# Side-chain substitutions in a minibinder for a DUF982 protein

The starting design is an 86-residue helical minibinder that rests its second and third helices against a DUF982 domain-containing protein from Phyllobacterium.

Target: MNTAAAMRKLSFPYVTIETGRTGTLRNITCVEEAFEWLTLYWPKQYRGARWSMAHQACIDATNRKASVTSVQKAFIEAAKEAGIYFNQQKFPVRT

Starting design: MSKEIKKELEEVKKFAEKKKGKPSEEEISKIANKIFKYIMKILKKLDSGDISGKEAEELEEILKQFVRIILKLREQLEEKEEKKNQ

In silico complex, binder last:
């Protein structure tokens, strides 16, 4: 699968989520990836109001009725609601 | 219920498979909106808790196939670009 071409139209600055019990980090870089995660891999108990808004935002963006920035913001809020949002600012890297 | 959703899945699959040509962005958008509608319907049923574990498993498989079709339609646009560059 060639994700680079699919990302060109609907890309946003990535959002990092912490997945699974192992804490594996995933970078979500576009509307299609956000939609896939919200639809297929989102925990059922966290399909709340912010999830619903993010899911609809992805649909609206695909239909050219919302900006990719609005999807990014909605996805971040959904991830925060589910407790999987990884905020790198909270853990600054000091080399 | 799931029979109706399965019927719609097969119709969408036939569109994706039947189009050996180059579907337009309008055609892809129309099919994508139809797929989104059924995805939301499936998620609502899964959230309701009124279905058996077997029905839930079947609906989850259908859901995966709908998402796969969306990704495949985007891939078809990518193939058009590659051919154009040759």
């Amino acid at each position: 699968m060639n994700t680079a071409a699919a990302m060109r139209k609907l890309s946003f600055p990535y959002v990092t989520i912490e997945t699974g019990r192992t804490g594996t980090l995933r970078n979500i870089t576009c509307v299609e990836e956000a939609f896939e995660w919200l639809t297929l891999y989102w925990p059922k108990q966290y399909r709340g109001a912010r999830w619903s808004m993010a899911h609809q935002a992805c649909i609206d963006a695909t239909n050219r009725k919302a900006s990719v920035t609005s999807v990014q913001k909605a996805f971040i809020e959904a991830a925060k609601e589910a407790g999987i949002y990884f905020n790198q600012q909270k853990f600054p890297v000091r080399t | 219920m799931s029979k109706e959703i399965k019927k719609e899945l097969e119709e969408v699959k036939k569109f994706a498979e039947k189009k050996k040509g180059k579907p337009s962005e309008e055609e892809i958008s129309k099919i994508a909106n139809k797929i989104f509608k059924y995805i939301m319907k499936i998620l609502k049923k899964l959230d309701s808790g009124d279905i058996s574990g077997k029905e839930a498993e079947e609906l989850e498989e259908i859901l995966k196939q709908f998402v796969r079709i969306i990704l495949k339609l985007r891939e078809q646009l990518e193939e058009k670009e590659e051919k154009k560059n040759q």

Binder F36, I39, M40, L43, L63, V67 and I70 cover a largely hydrophobic patch formed by target F35, T39, L40, W51, H55, I59 and T62. Around it, binder N33 hydrogen-bonds to target N63, while binder E25, R74 and E81 form salt bridges with target R64, E32 and R8, respectively.

All structures and binding effects here are computed estimates, not measurements. Each variant is compared with its parent, the best design so far.

## N33->T

Problem: Is N33->T predicted to improve on the parent?

Solution: No, it is a large step backward. Binder N33 hydrogen-bonds to target N63, and the variant has no reliable pose. Threonine is also polar, but may be too short to make that bond.

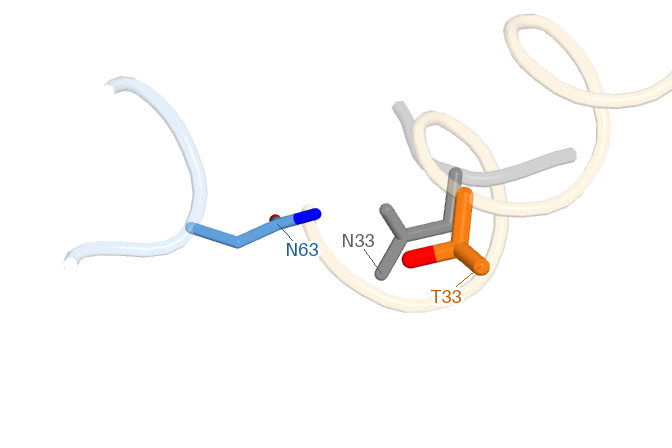
N33->T beside target N63, with the old side chain gray, the new one orange and target residues blue. The close-ups each come from a single predicted structure, whose polar contacts are dashed; the text counts only contacts that most of the models share.

## L63->S

Problem: Does L63->S tend to improve or spoil predicted binding?

Solution: It spoils it badly. Binder L63 lies against target T39 and L40, and with serine no convincing complex emerges. A small polar side chain probably leaves that surface uncovered.

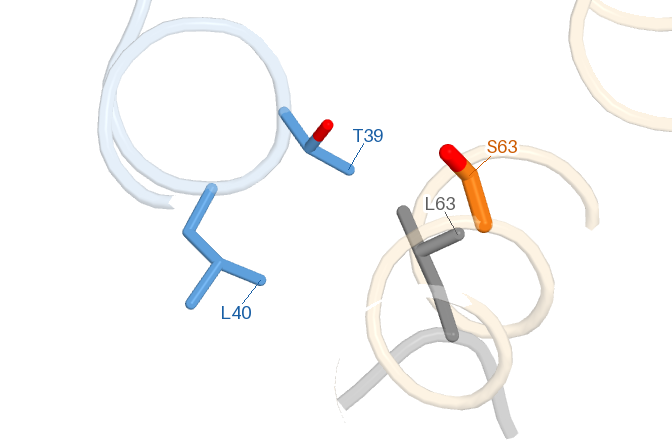
L63->S near target T39 and L40.

## F36->W + L77->Y

Problem: Is modelled binding enhanced by F36->W + L77->Y?

Solution: No, it is greatly diminished. Binder F36 contacts target F35, I59 and T62, while L77 has no stable partner. The variant's placement is uncertain. Tryptophan may fit poorly, but tyrosine could share the blame.

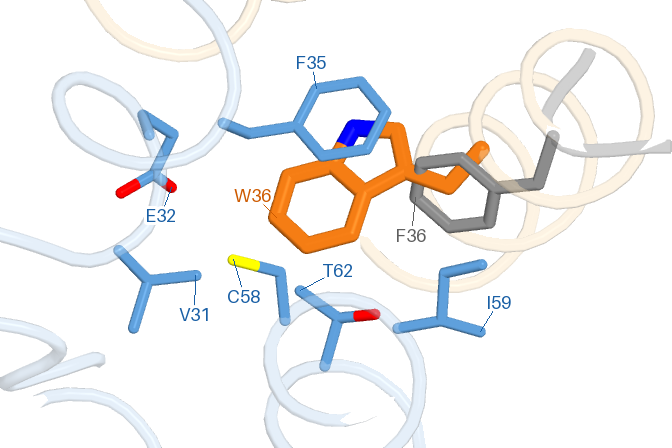
F36->W near target F35, I59 and T62.

## L43->F + K64->D

Problem: Would L43->F + K64->D tighten or loosen the predicted grip?

Solution: Loosen it considerably. Binder L43 meets target W51, and binder K64 grazes target L40. The variant finds no dependable pose, perhaps because the ring crowds W51 or because aspartate puts a short, charged group near L40.

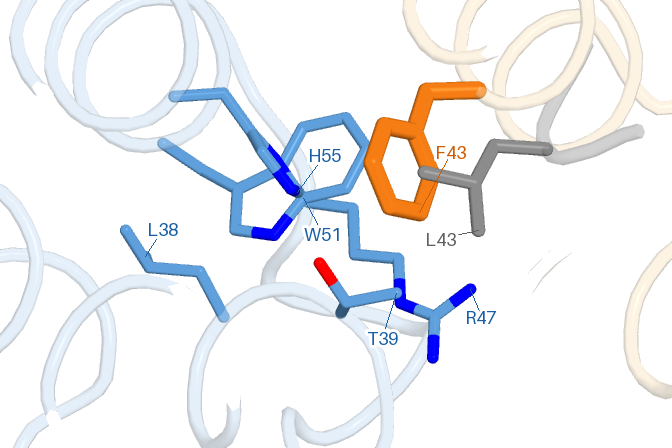
L43->F near target T39, R47 and W51.

## F36->L + L46->K

Problem: True or false: F36->L + L46->K would cost some predicted binding.

Solution: True, much is lost, and the pose becomes unreliable. Leucine may not span target F35, I59 and T62 as phenylalanine does. Binder L46 has no lasting target contact, but lysine there could disturb the binder itself.

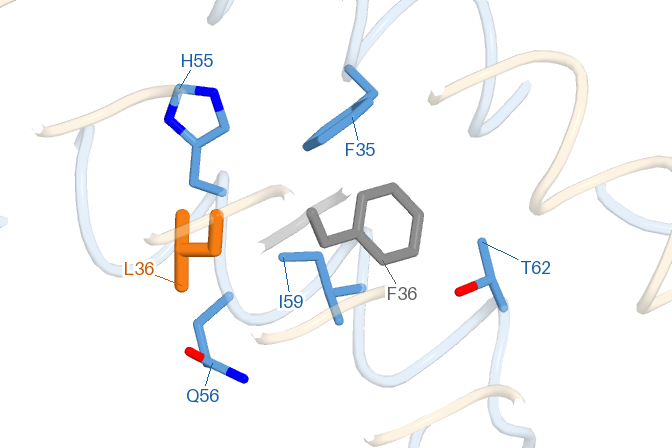
F36->L near target F35, I59 and T62.

## E25->G + E78->L

Problem: Does E25->G + E78->L give a better predicted binder?

Solution: No, a worse one. Glycine gives up binder E25's salt bridge to target R64. Leucine at binder position 78, previously without a steady partner, only brushes target E32, plausibly too little compensation.

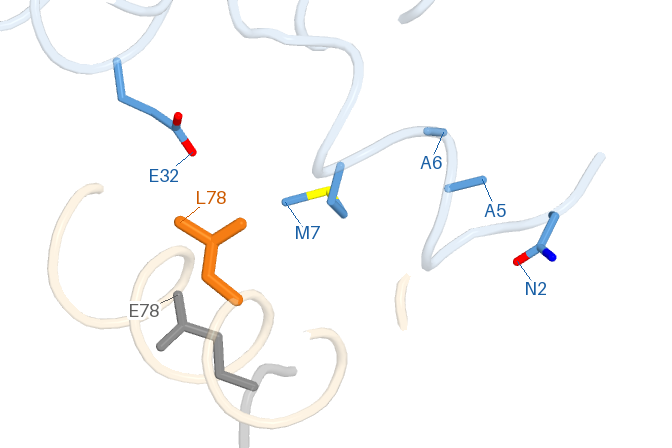
E78->L near target M7 and E32.

## I70->M + E78->N

Problem: Is I70->M + E78->N expected to help or harm binding?

Solution: Harm it. Binder I70 sits against target F35, E78 makes no steady contact, and the variant cannot be placed with confidence. Flexible methionine may support the ring less well, though neither substitution is tested alone.

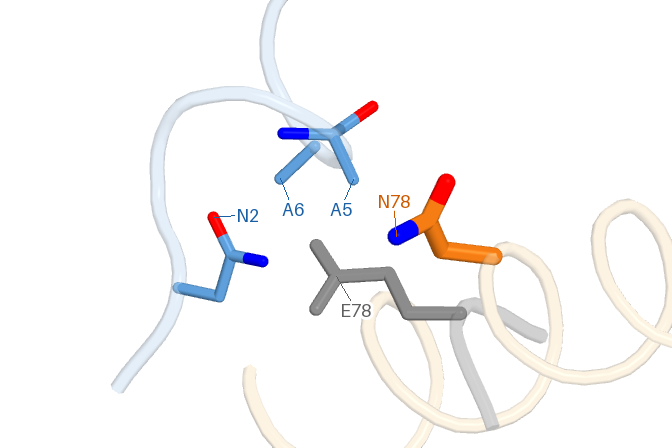
E78->N near target N2, A5 and A6, with the variant laid onto the parent's pose.

## L63->W

Problem: Does L63->W strengthen predicted binding?

Solution: No, it weakens it sharply. Leucine's fit against target T39 and L40 gives way to an uncertain pose. Since serine also fares badly, the site seems to need a hydrophobic side chain of moderate size.

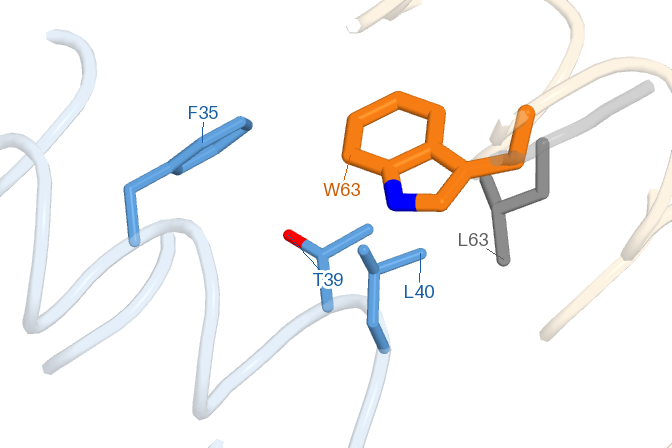
L63->W near target F35, T39 and L40, with the variant laid onto the parent's pose.

## L43->I + K64->R

Problem: Would L43->I + K64->R tighten or loosen the modelled hold?

Solution: Tighten it. Isoleucine keeps the contact with target W51, and arginine lies against target L40, which lysine only skimmed. Binder D47 also gains a salt bridge with target R47. Either substitution could be responsible, and both carry forward in the new parent.

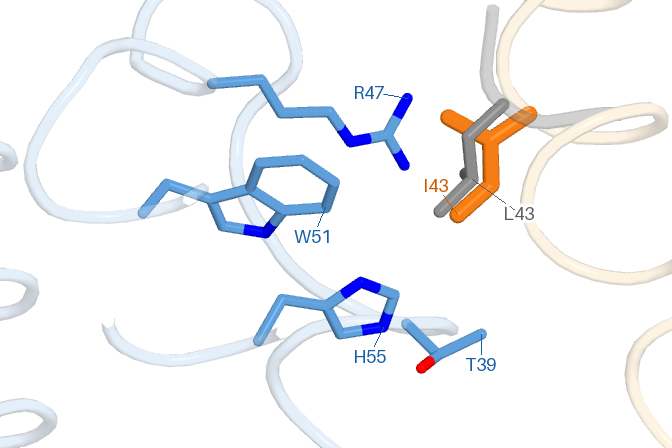
L43->I near target T39, R47 and W51.

## V67->Q + E78->W

Problem: True or false: V67->Q + E78->W lowers predicted binding.

Solution: True, and by a lot. In the parent, binder V67 nestles against target E36, T39 and L40, while E78 grazes target M7 and K9. No trustworthy pose remains. Burying a polar amide is a plausible cause, as is tryptophan's bulk.

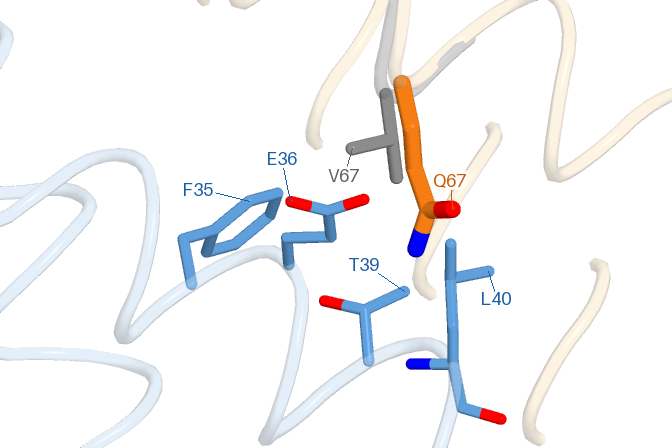
V67->Q near target E36, T39 and L40, with the variant laid onto the parent's pose.

## A32->T + E78->Q

Problem: Is A32->T + E78->Q a predicted improvement?

Solution: Yes. Threonine reaches target I59, where alanine had no steady contact, and glutamine settles against target M7, which glutamate only brushed. Binder F36 trades target T62 for H55 and Q56, and binder V67 trades target E36 for F35, although binder I39 loosens from that ring. Credit cannot be divided, and both substitutions join the parent.

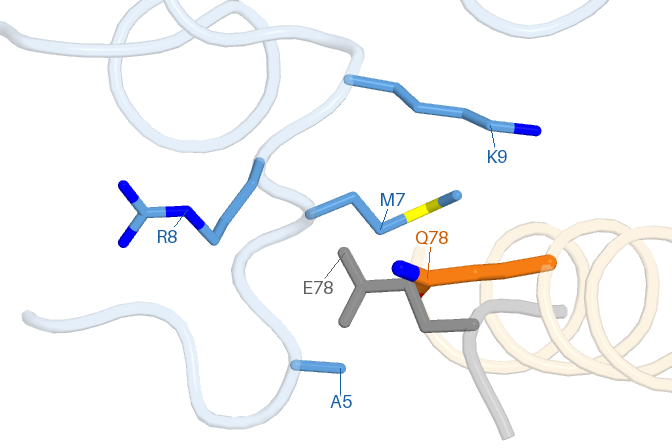
E78->Q near target M7, R8 and K9.

## F36->T + E60->Y

Problem: Does F36->T + E60->Y tend to improve or spoil computed binding?

Solution: It tends to spoil it. Binder F36 touches target F35, H55, Q56 and I59, but threonine retains only I59. Tyrosine adds packing and a backbone hydrogen bond at target L40, which glutamate did not engage. Those gains apparently cannot replace the ring.

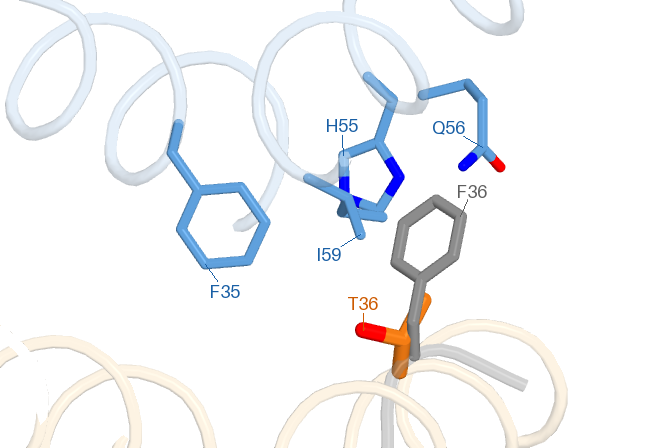
F36->T near target F35, H55, Q56 and I59.

## I39->T + D47->W

Problem: Is predicted binding enhanced by I39->T + D47->W?

Solution: No, it falls steeply, leaving no credible pose. Tryptophan cannot make binder D47's salt bridge to target R47. Threonine also adds polarity where binder I39 lightly touches target F35, T39 and H55. Either change could hurt.

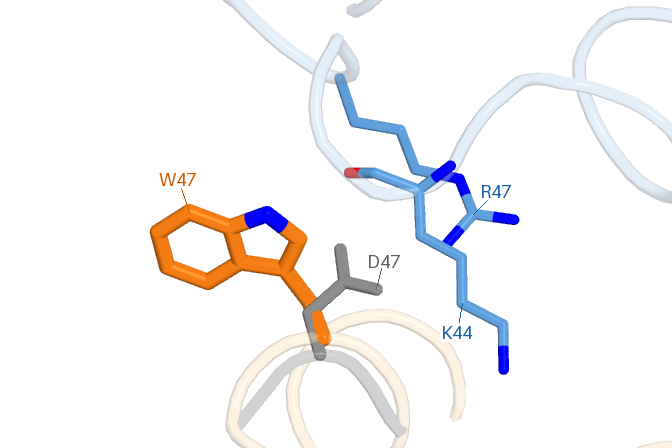
D47->W near target K44 and R47, with the variant laid onto the parent's pose.

## T32->S

Problem: Would T32->S tighten or loosen the predicted grip?

Solution: Neither, likely. Lacking threonine's methyl group, serine loses target I59, while binder I39 regains target F35. The I59 contact from this position appears dispensable or easily offset. The parent keeps threonine.

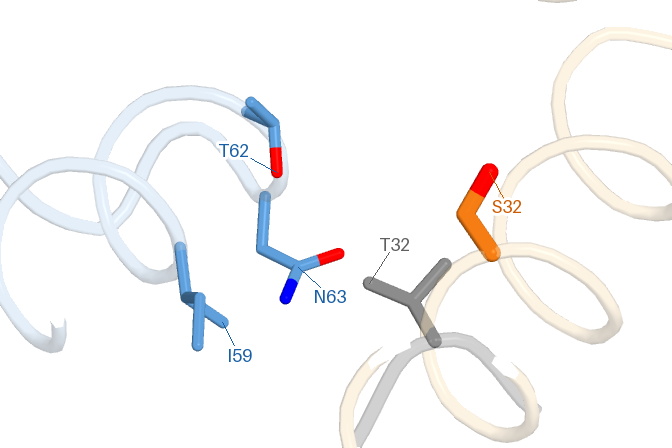
T32->S near target I59, T62 and N63.

## F36->W + E81->N

Problem: True or false: F36->W + E81->N sacrifices some modelled binding.

Solution: True. Tryptophan keeps target H55, Q56 and I59 and adds a hydrogen bond to H55, but loses target F35. Asparagine touches target M7 in place of binder E81's salt bridge, which in this parent goes to target R64. Either loss might outweigh the gains.

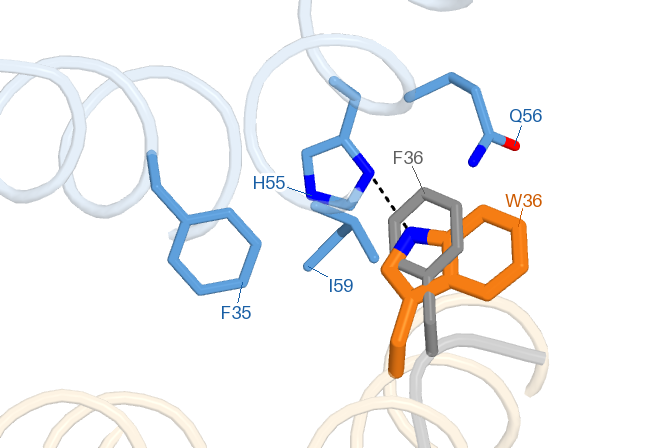
F36->W near target F35, H55, Q56 and I59.

## L71->F

Problem: Is L71->F predicted to outdo the parent?

Solution: Yes, and it becomes the parent. Leucine contacts target E32 and E36, whereas phenylalanine contacts E32 and F35, probably a better match for a hydrophobic side chain. Binder I39 also meets target F35, I43 reaches target T39, and D47 gains a backbone hydrogen bond with target K44. The gain comes despite losing binder R74's salt bridge to target E32.

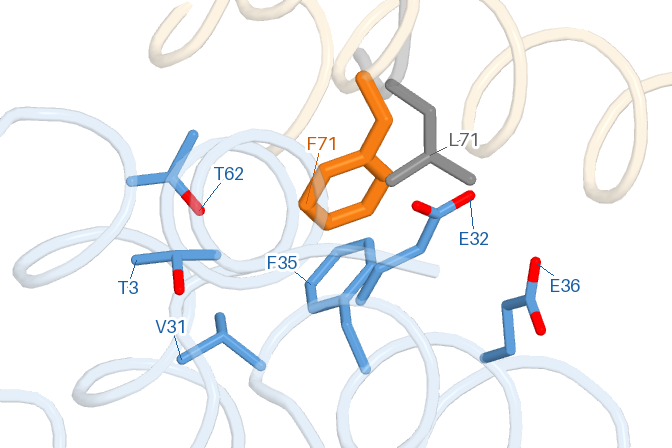
L71->F near target E32, F35 and E36.

## L9->K + E81->V

Problem: Should L9->K + E81->V improve or spoil predicted binding?

Solution: Spoil it. Valine still touches target R64 but cannot form glutamate's salt bridge, a likely reason for the decline. Binder position 9 has no steady target contact with either residue, though lysine might affect the fold.

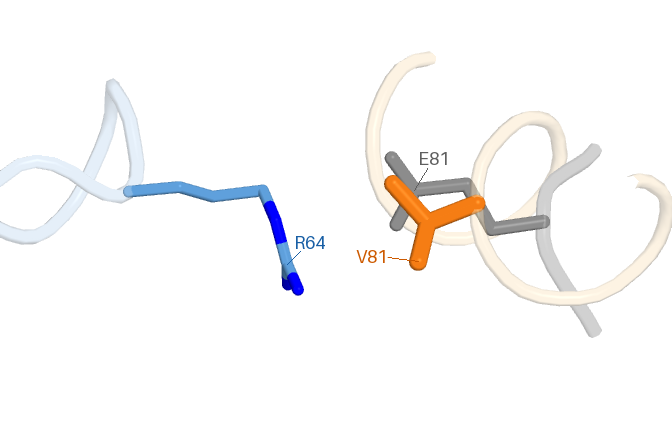
E81->V beside target R64, with the parent laid onto the variant's pose.

## What this target wants

The best design carries A32->T + L43->I + K64->R + L71->F + E78->Q. It is predicted to bind far better than the starting design, with a confidently modelled interface.

Final design: MSKEIKKELEEVKKFAEKKKGKPSEEEISKITNKIFKYIMKIIKKLDSGDISGKEAEELEEILRQFVRIIFKLREQLQEKEEKKNQ

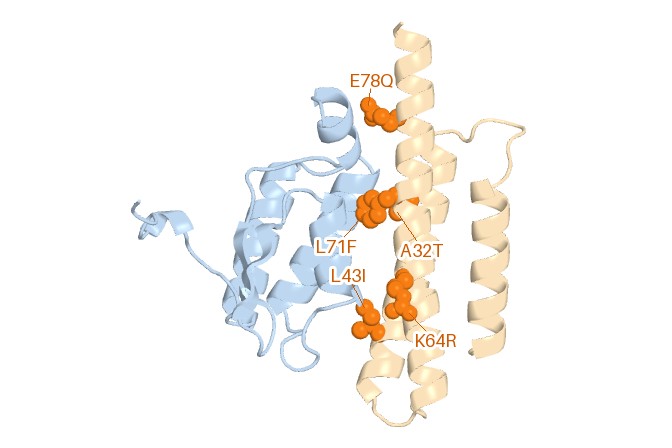
The final complex, with the target pale blue, the binder pale orange and side chains that differ from the start as orange spheres.

The predictions favor a hydrophobic center built around target F35, with phenylalanines at binder positions 36 and 71 and aliphatic I39, V67 and I70 alongside. Target T39 and L40 suit a medium-sized leucine at binder 63, with R64 alongside. Binder M40 and I43 cover target W51.

At the rim, they favor matched polar partners: binder N33 and S29 for target N63, binder D47 for target R47 and K44, and binder E25 and E81 for target R64. Binder position 32 accepts threonine or serine, and Q78 ends up against target R8.

The clearest changes to avoid are threonine at binder 33 and serine or tryptophan at 63. Evidence from paired substitutions also argues against replacing binder F36, adding bulk at 43, making 39 or 67 polar, or removing the acids that face the target's arginines.